# Substitutions along a minibinder's interface with UPF0102 protein HYW89_01825

The starting design is a 63-residue minibinder that lies along a β-strand of its target, UPF0102 protein HYW89_01825 from the Parcubacteria group. Every structure and outcome here reflects a computed view of the interface, with nothing measured at the bench.

Target sequence: MDKLLISIGQFHVLQNMPSVKRQFGDIGEKEAICYLKNSGYQILDTNYRVKNLGELDIIGEKNNKLFFFEVKTRDVKHESNFPHWTSITPKKKRNLKRICNLYLVDKQFPSNKEWQVDAIFVKVDFNTKNSFIEHLENILCEEYY

Starting binder: PTPAEVLRALSERAAEILRAVRRRSGAPIIVHFAARWIDADGEPRVYRVTGRRDGRDITVRVV

The two are predicted to dock like this:
Amino acid sequence: MDKLLISIGQFHVLQNMPSVKRQFGDIGEKEAICYLKNSGYQILDTNYRVKNLGELDIIGEKNNKLFFFEVKTRDVKHESNFPHWTSITPKKKRNLKRICNLYLVDKQFPSNKEWQVDAIFVKVDFNTKNSFIEHLENILCEEYY
Amino acid sequence: PTPAEVLRALSERAAEILRAVRRRSGAPIIVHFAARWIDADGEPRVYRVTGRRDGRDITVRVV
Repeated sequence: MDKLLISIGQFHVLQNMPSVKRQFGDIGEKEAICYLKNSGYQILDTNYRVKNLGELDIIGEKNNKLFFFEVKTRDVKHESNFPHWTSITPKKKRNLKRICNLYLVDKQFPSNKEWQVDAIFVKVDFNTKNSFIEHLENILCEEYY
Repeated sequence: PTPAEVLRALSERAAEILRAVRRRSGAPIIVHFAARWIDADGEPRVYRVTGRRDGRDITVRVV
């Protein structure tokens, strides 16, 4: 039985229209931020970059705990057979852990501050303006196989 | 699609993911789904489902 596809739309019209790929990623992050705010998270930062290590997409706080959100955006017409939120390489995990720890130091959080990394998968249908979010909690705690 | 059809699809997706995910730790697996749907009147509707796997126990709840 084929899985029911839930079409994803978007409502965020940009004042400047960047390239198609950049528009797609920007729209997905905006949908994720909207979802997170409606879920009770306070957004602290976006697109936190560390030279030579990478980037954290969205950083939020809820119930005195930090959340680092990795966001992946897909057009619903290009549904992958393999969802990215369930397969994170050991190198990616190590880099994420390092960037998260650097963020804590940079923002002067105590070393024992509770934090976790979550994944957000956003499907967008630009024609219907429907959107679909899959949010998996705590993706660094163990391998997913 | 009707609201009931959307919620059923989200619930089925949540259960599918929870059955497929493999994790060695004892921590529960929690997945949230949100669908923003524009109905025929142009009104946005939001549908939310939360799924949890705790050991072998899977629960899916409409939020």

The binder's first strand, from Ile30 to Ile38, pairs antiparallel with target residues Asn130 to Glu137. From its first helix, Arg13 forms a salt bridge with target Glu134, and the following loop rests against the target's C-terminal tail. Arg48, on the binder's second strand, reaches a target helix at Tyr35 and Ser39. Each round modifies the best design so far, which we call the template.

## Round 1: A34W/I38V

Binder Ala34 touches target Tyr35 and pairs with the backbone of Ile133. Binder Ile38 leans on target Lys129 and hydrogen-bonds through its backbone to Asn130.

With A34W/I38V installed, the design is predicted to be a superior binder, and it becomes the template. Trp34 preserves the pairing and spreads across target Cys34, Tyr35 and Ile133, while Val38 keeps only the backbone bond. The indole probably fills space between the target's helix and strand, although this round cannot separate the two substitutions.

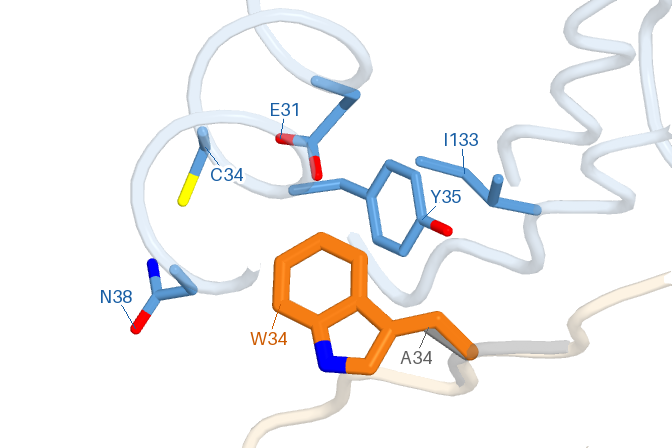
A34W near target Cys34, Tyr35 and Ile133, with the old side chain gray, the new one orange and target residues blue. Dashes in these pictures mark polar contacts in a single prediction; some don't hold up in repeat predictions, and the text doesn't count them.

## Round 2: R36M

In the template, binder Arg36 forms a salt bridge with target Glu31 and pairs with the backbone of Ser131.

Against the template, R36M loses heavily on predicted affinity. The variant cannot be placed reliably on the target. Methionine offers length without charge, so the missing salt bridge is the likely cause.

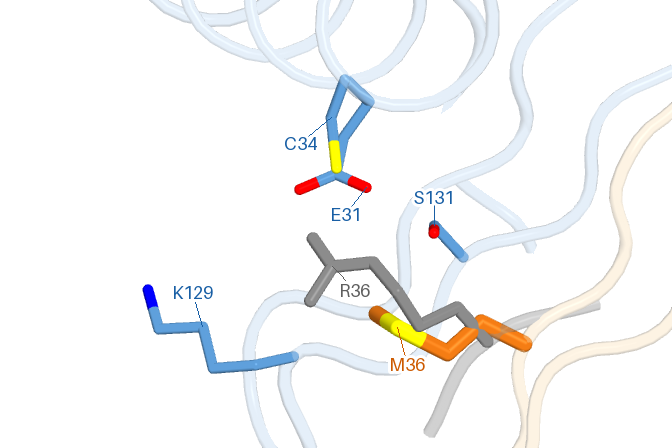
R36M overlaid on the template's pose, near target Glu31 and Ser131.

## Round 3: W34A/R48L

Binder Trp34 covers target Cys34, Tyr35 and Ile133, while binder Arg48 hydrogen-bonds to target Ser39 and the Asn38 backbone.

This variant is expected to bind far less strongly than the template. Ala34 retains the strand pairing but no longer reaches target Cys34, and Leu48 finds no lasting partner. Both changes plausibly loosen the hold on the target helix, in unknown proportions.

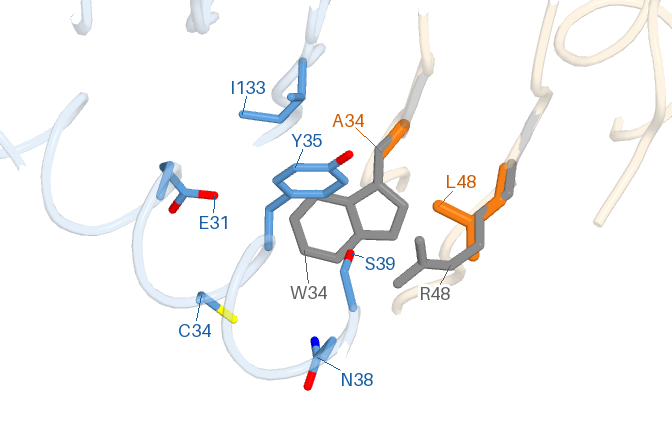
W34A/R48L beside target Cys34, Tyr35, Asn38, Ser39 and Ile133.

## Round 4: I17S/I30N

Ile17, in the binder's helix, touches target Trp85. Binder Ile30 lies against target Glu137 and pairs with its backbone.

With I17S/I30N in place, the prediction is an equivalent binder, so the template stays. Ser17 hydrogen-bonds to target Glu134, and Asn30 adds a hydrogen bond to target Glu137. Binder Ala20 picks up target His84 as binder Val21 leaves target Trp85. The new contacts may simply offset the lost hydrophobic packing.

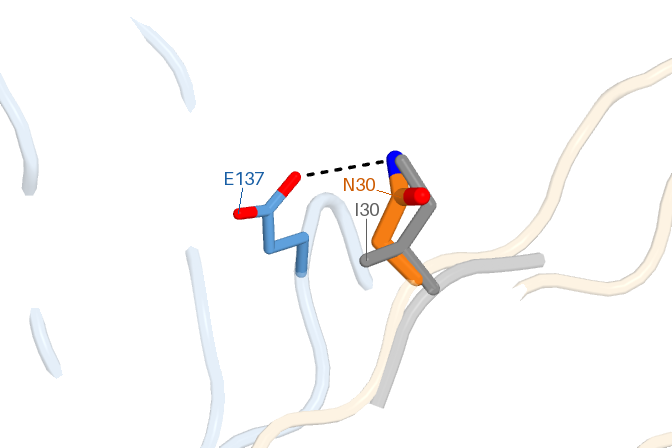
I30N alongside target Glu137.

## Round 5: I29K/V38L

At opposite ends of the binder's first strand, Ile29 grazes target Leu136 and Val38 makes its backbone bond to target Asn130.

I29K/V38L loses to the template on computed affinity. Leu38 keeps that bond, while Lys29 engages the target's Glu137 backbone and forms a salt bridge with Glu142. However, binder Arg23 loses its own bridge to that glutamate, and binder Val21 comes off target Trp85. The lysine may be taking over a partner that was already satisfied.

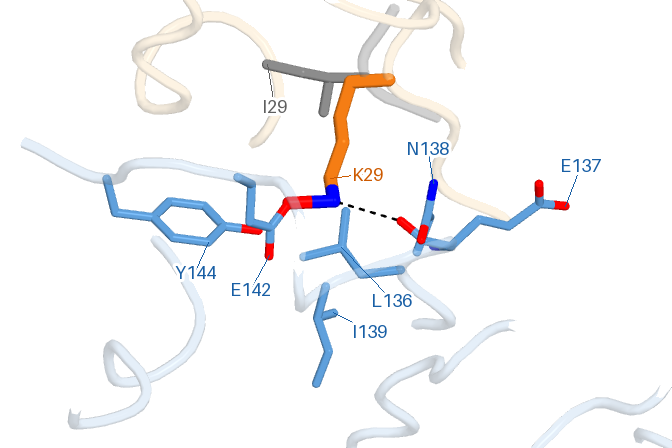
I29K near target Leu136, Glu137 and Glu142.

## Round 6: R13V/R48N

Binder Arg13 touches target Phe82 and bridges to Glu134. Binder Arg48 bonds to target Asn38 and Ser39.

The variant is modelled to bind about as strongly as the template and is not carried forward. Val13 settles against target Leu5 and Phe132, while Asn48 has no persistent contact. Binder Ile17 and Arg22 gain interactions as Ile30 lets go of target Glu137. The interface seems able to redistribute its contacts without either replaced arginine.

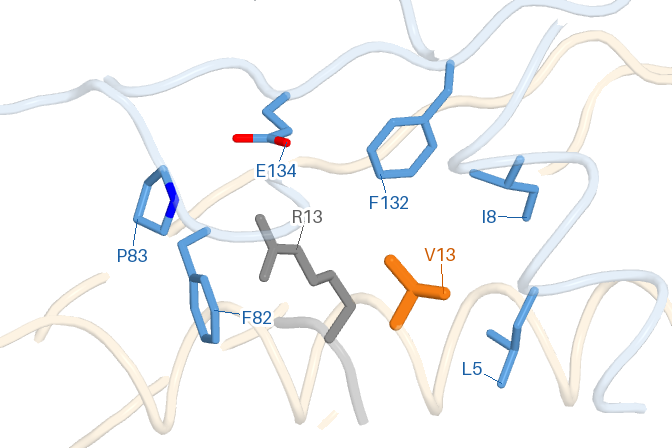
R13V among target Leu5, Phe82, Phe132 and Glu134.

## Round 7: R36E

This substitution reverses the charge of binder Arg36, the salt-bridge partner of target Glu31.

With R36E installed, the design is predicted to be a far inferior binder. Glu36 still pairs with the backbone of target Ser131, but the bridge is gone. Other contacts slip too, including binder Trp34 with target Cys34 and binder Arg23 with target Glu142. Together with R36M, this suggests that the site needs a positive charge.

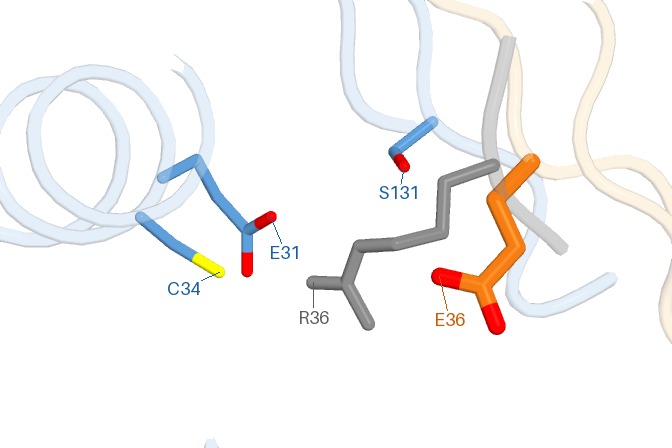
R36E with target Glu31, Cys34 and Ser131.

## Round 8: R48Y

Here an aromatic ring replaces binder Arg48, which hydrogen-bonds to the target helix at Asn38 and Ser39.

Against the template, R48Y loses on predicted affinity. Tyr48 trades those bonds for packing against target Tyr35. Since the round 6 variant shed the same bonds at no net cost, the rigid ring may be an awkward fit, though the contacts do not establish that.

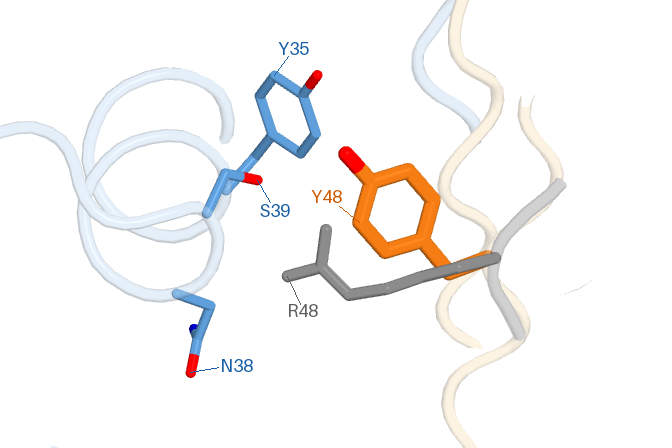
R48Y beside target Tyr35, Asn38 and Ser39.

## Round 9: V31T/H32Y

Binder Val31 only brushes target His135. Its neighbour His32 pairs with that residue's backbone, nestles against target His135 and Glu137, and hydrogen-bonds to the glutamate.

The variant is computed to bind much less strongly than the template. No dependable bound arrangement emerges. Tyrosine may be too large for the histidine's polar niche, but the threonine could also contribute.

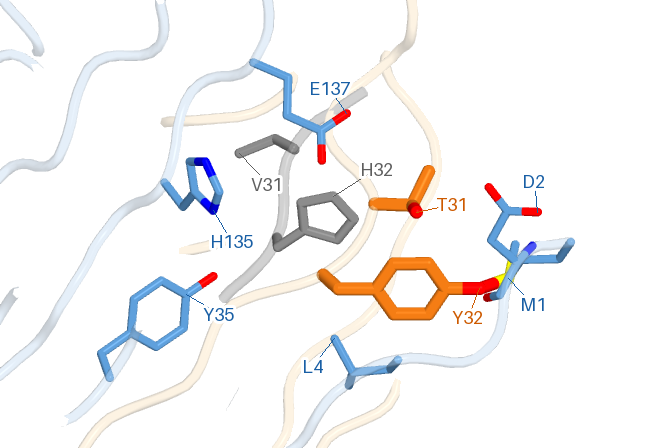
V31T/H32Y near target Tyr35, His135 and Glu137.

## Round 10: R22K

Arg22, in the binder's loop, rests on the target's terminal Tyr145.

With R22K installed, the expected result is an equivalent binder, and the template is unchanged. Lys22 keeps that contact and adds packing and a backbone bond with target Glu143, while binder Trp37 reaches target Leu4. The additions bring no clear benefit, perhaps because a flexible tail is costly to pin down.

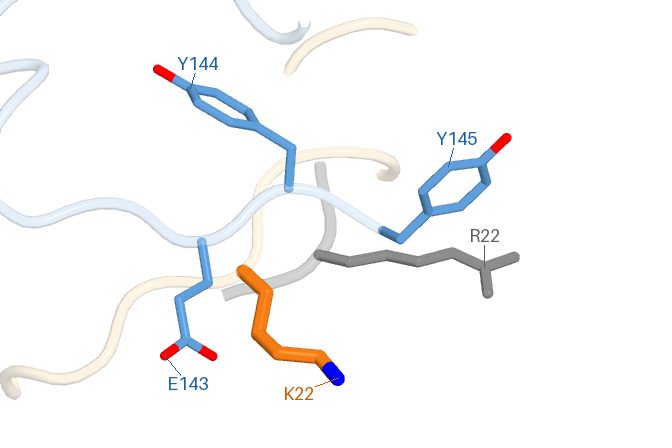
R22K next to target Glu143, Tyr144 and Tyr145.

## Round 11: A20M/R23V

Binder Ala20 has no regular partner on the target, whereas binder Arg23 lies against target Glu142 and forms a salt bridge with it.

A20M/R23V roughly ties with the template on modelled affinity and is set aside. Met20 reaches target Phe82, Val23 touches target Glu142 without the charge pairing, and binder Val21 leaves target Trp85. Either the new packing compensates, or that salt bridge is worth little.

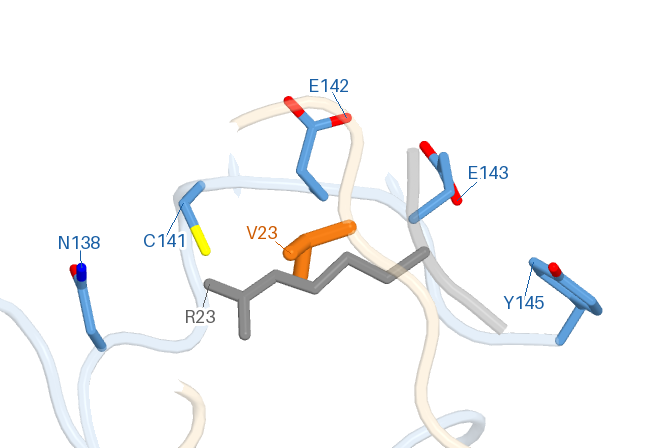
R23V near target Asn138, Cys141 and Glu142.

## Round 12: R22F/H32S

Binder Arg22 contacts target Tyr145, and binder His32 sits against target His135 and Glu137.

Predicted binding is far weaker for this variant than for the template. It has no trustworthy pose from which to read contacts. Serine is probably too short to reproduce the histidine's interactions, which would fit round 9, although Phe22 cannot be cleared.

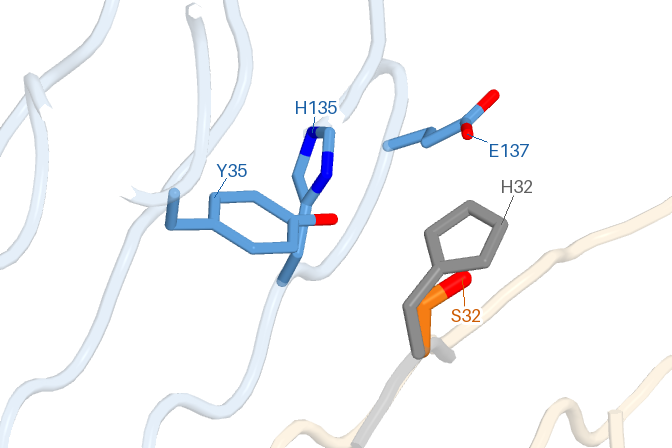
H32S with target Tyr35, His135 and Glu137.

## Round 13: L10P/R24K

Leu10, in the binder's helix, makes glancing contact with target Phe132. Arg24, in its loop, leans on target Glu143.

With L10P/R24K installed, the design is predicted to be an inferior binder. Neither new residue holds a contact with the target. Proline lacks the amide hydrogen a helix relies on and may distort this one, though the lost loop contact could matter as well.

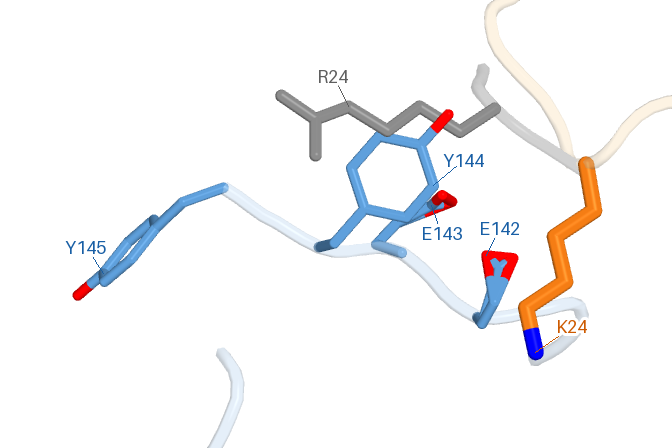
R24K near the target's tail, Glu142 to Tyr145.

## Round 14: W37L

Binder Trp37 sits toward the end of the paired strand, against target Asn130.

Against the template, W37L wins on predicted affinity and is carried forward. Leu37 touches both Asn130 and Phe132 of the target. Binder Val38 gains target Lys129, while binder Ile17 leaves target Trp85. The smaller hydrophobic side chain probably lets this end of the strand seat more closely.

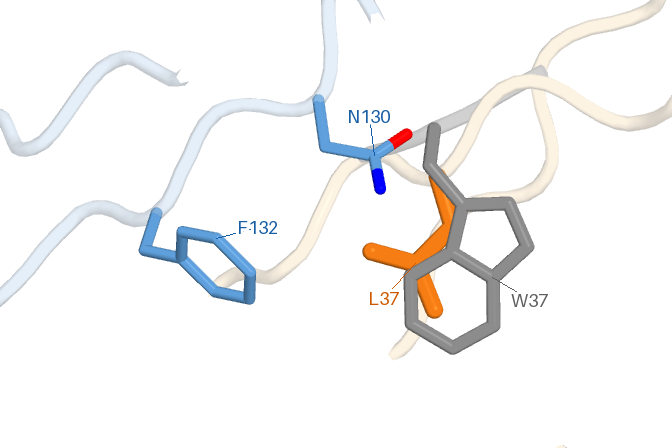
W37L beside target Asn130 and Phe132.

## Round 15: R13E/R24A

In the new template, binder Arg13 bridges to target Glu134 but also lies near the positive Lys123. Binder Arg24 bridges to target Glu143 and touches Tyr145.

The variant is expected to bind about as strongly as the template, which is retained. Glu13 now sits near the like charge of target Glu134, and Ala24 hardly reaches target Glu143. The contacts alone would suggest a loss; solvent may screen these charges enough to make them unimportant.

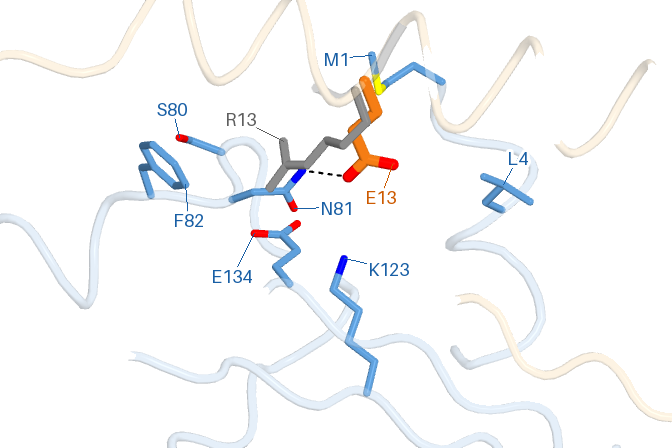
R13E among target Phe82, Lys123 and Glu134.

## Round 16: H32E/L37V

Binder His32 engages target His135 and Glu137, while binder Leu37 covers target Asn130 and Phe132.

With H32E/L37V in place, the prediction is a much poorer binder. Its position on the target is left uncertain. Glu32 would plausibly repel target Glu137, and valine may fall short of the leucine's packing, so either could be responsible.

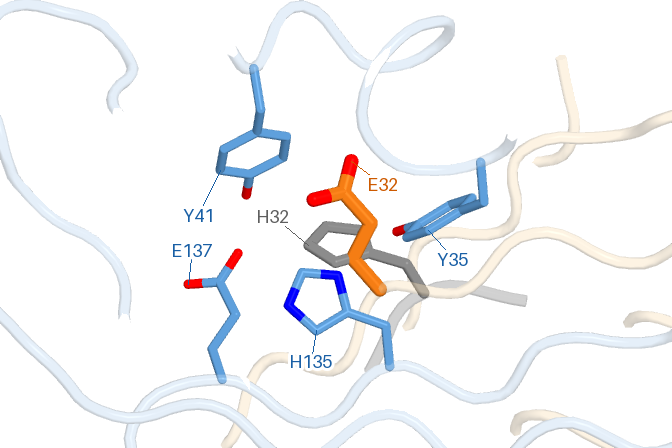
H32E overlaid on the template's pose, near target Tyr35, His135 and Glu137.

## Round 17: R36Q/V38I

Binder Arg36 makes the salt bridge to target Glu31. Binder Val38 touches target Lys129 and bonds through its backbone to Asn130.

R36Q/V38I loses to the template by a wide margin on computed affinity. No convincing complex is obtained. Glutamine can donate hydrogen bonds but is neutral, so, as in rounds 2 and 7, suspicion falls on the missing positive charge.

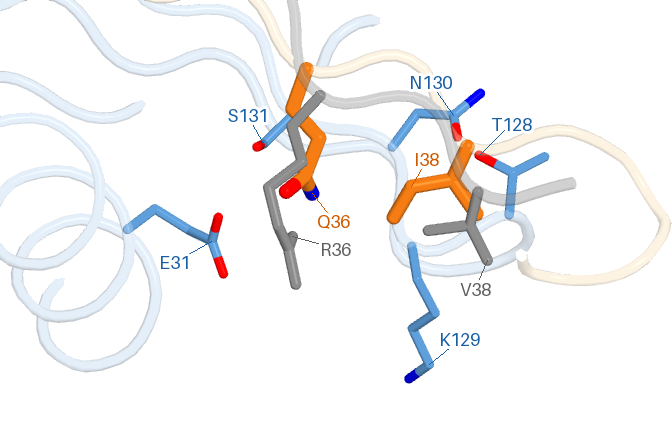
R36Q/V38I overlaid on the template's pose, with target Glu31, Lys129, Asn130 and Ser131.

## Round 18: F33V/V38I

Binder Phe33 rests against target Glu134, and binder Val38 lies by target Lys129 and Asn130.

The variant is predicted to bind more strongly than the template and replaces it. Val33 only skims target Ile133, and Ile38 keeps the valine's partners. Elsewhere, binder Ile17 gains target Glu134 and binder Val21 gains target Leu136. Removing the ring may let the helix and loop move closer, though neither substitution is tested alone. Ile38's presence here also points to R36Q as the problem in round 17.

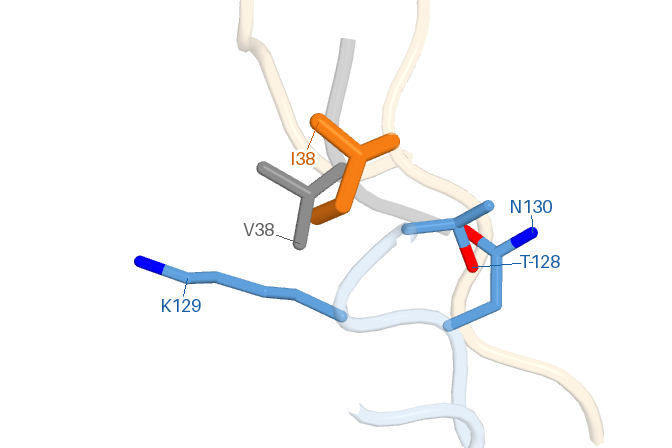
V38I beside target Thr128, Lys129 and Asn130.

## Round 19: R48M

Binder Arg48 now meets the target through a hydrogen bond to Ser39.

With R48M installed, the design is modelled as an equivalent binder, so the template keeps its arginine. Met48 lies against target Tyr35 instead. A flexible chain may fit there more easily than the ring in round 8, with packing making up for the hydrogen bond.

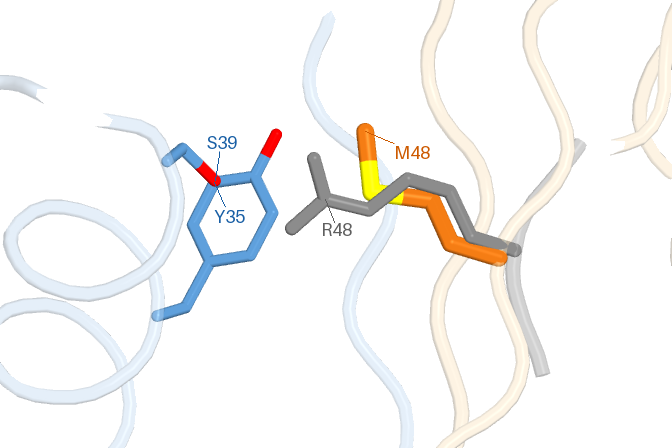
R48M with target Tyr35 and Ser39.

## The best design and what the target wants

The round 18 template is the best overall, with predicted binding far better than the start. It carries F33V/A34W/W37L, position 38 having returned to isoleucine, and its interface is modelled with confidence.

Final binder: PTPAEVLRALSERAAEILRAVRRRSGAPIIVHVWARLIDADGEPRVYRVTGRRDGRDITVRVV

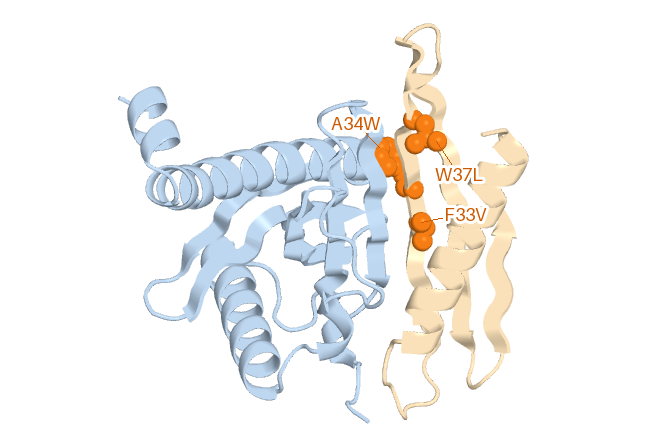
The whole final complex, with the target pale blue, the binder pale orange and side chains that differ from the start as orange spheres.

The predictions favor a binder strand paired along target Asn130 to Glu137. The clearest side-chain preference is arginine at binder position 36, facing target Glu31: every variant with a neutral or acidic residue there falls far behind. Histidine is favored at binder position 32, against target His135 and Glu137, although its replacements always come with a second substitution.

Along that binder strand, the predictions favor bulk in some places and restraint in others. Tryptophan appears to suit position 34, against target Tyr35 and Ile133, whereas leucine does better than tryptophan at 37, beside target Phe132. Valine at 33 with isoleucine at 38 is favored as a pair.

The binder's helix and loop tolerate more variety, and extra contacts with the target's tail bring no evident gain. Binder position 48 accepts arginine or methionine but does worse with tyrosine. More tentatively, the predictions argue against proline within the helix and lysine at position 29. Above all, they favor leaving binder His32 and Arg36 in place while adjusting the hydrophobic fit around them.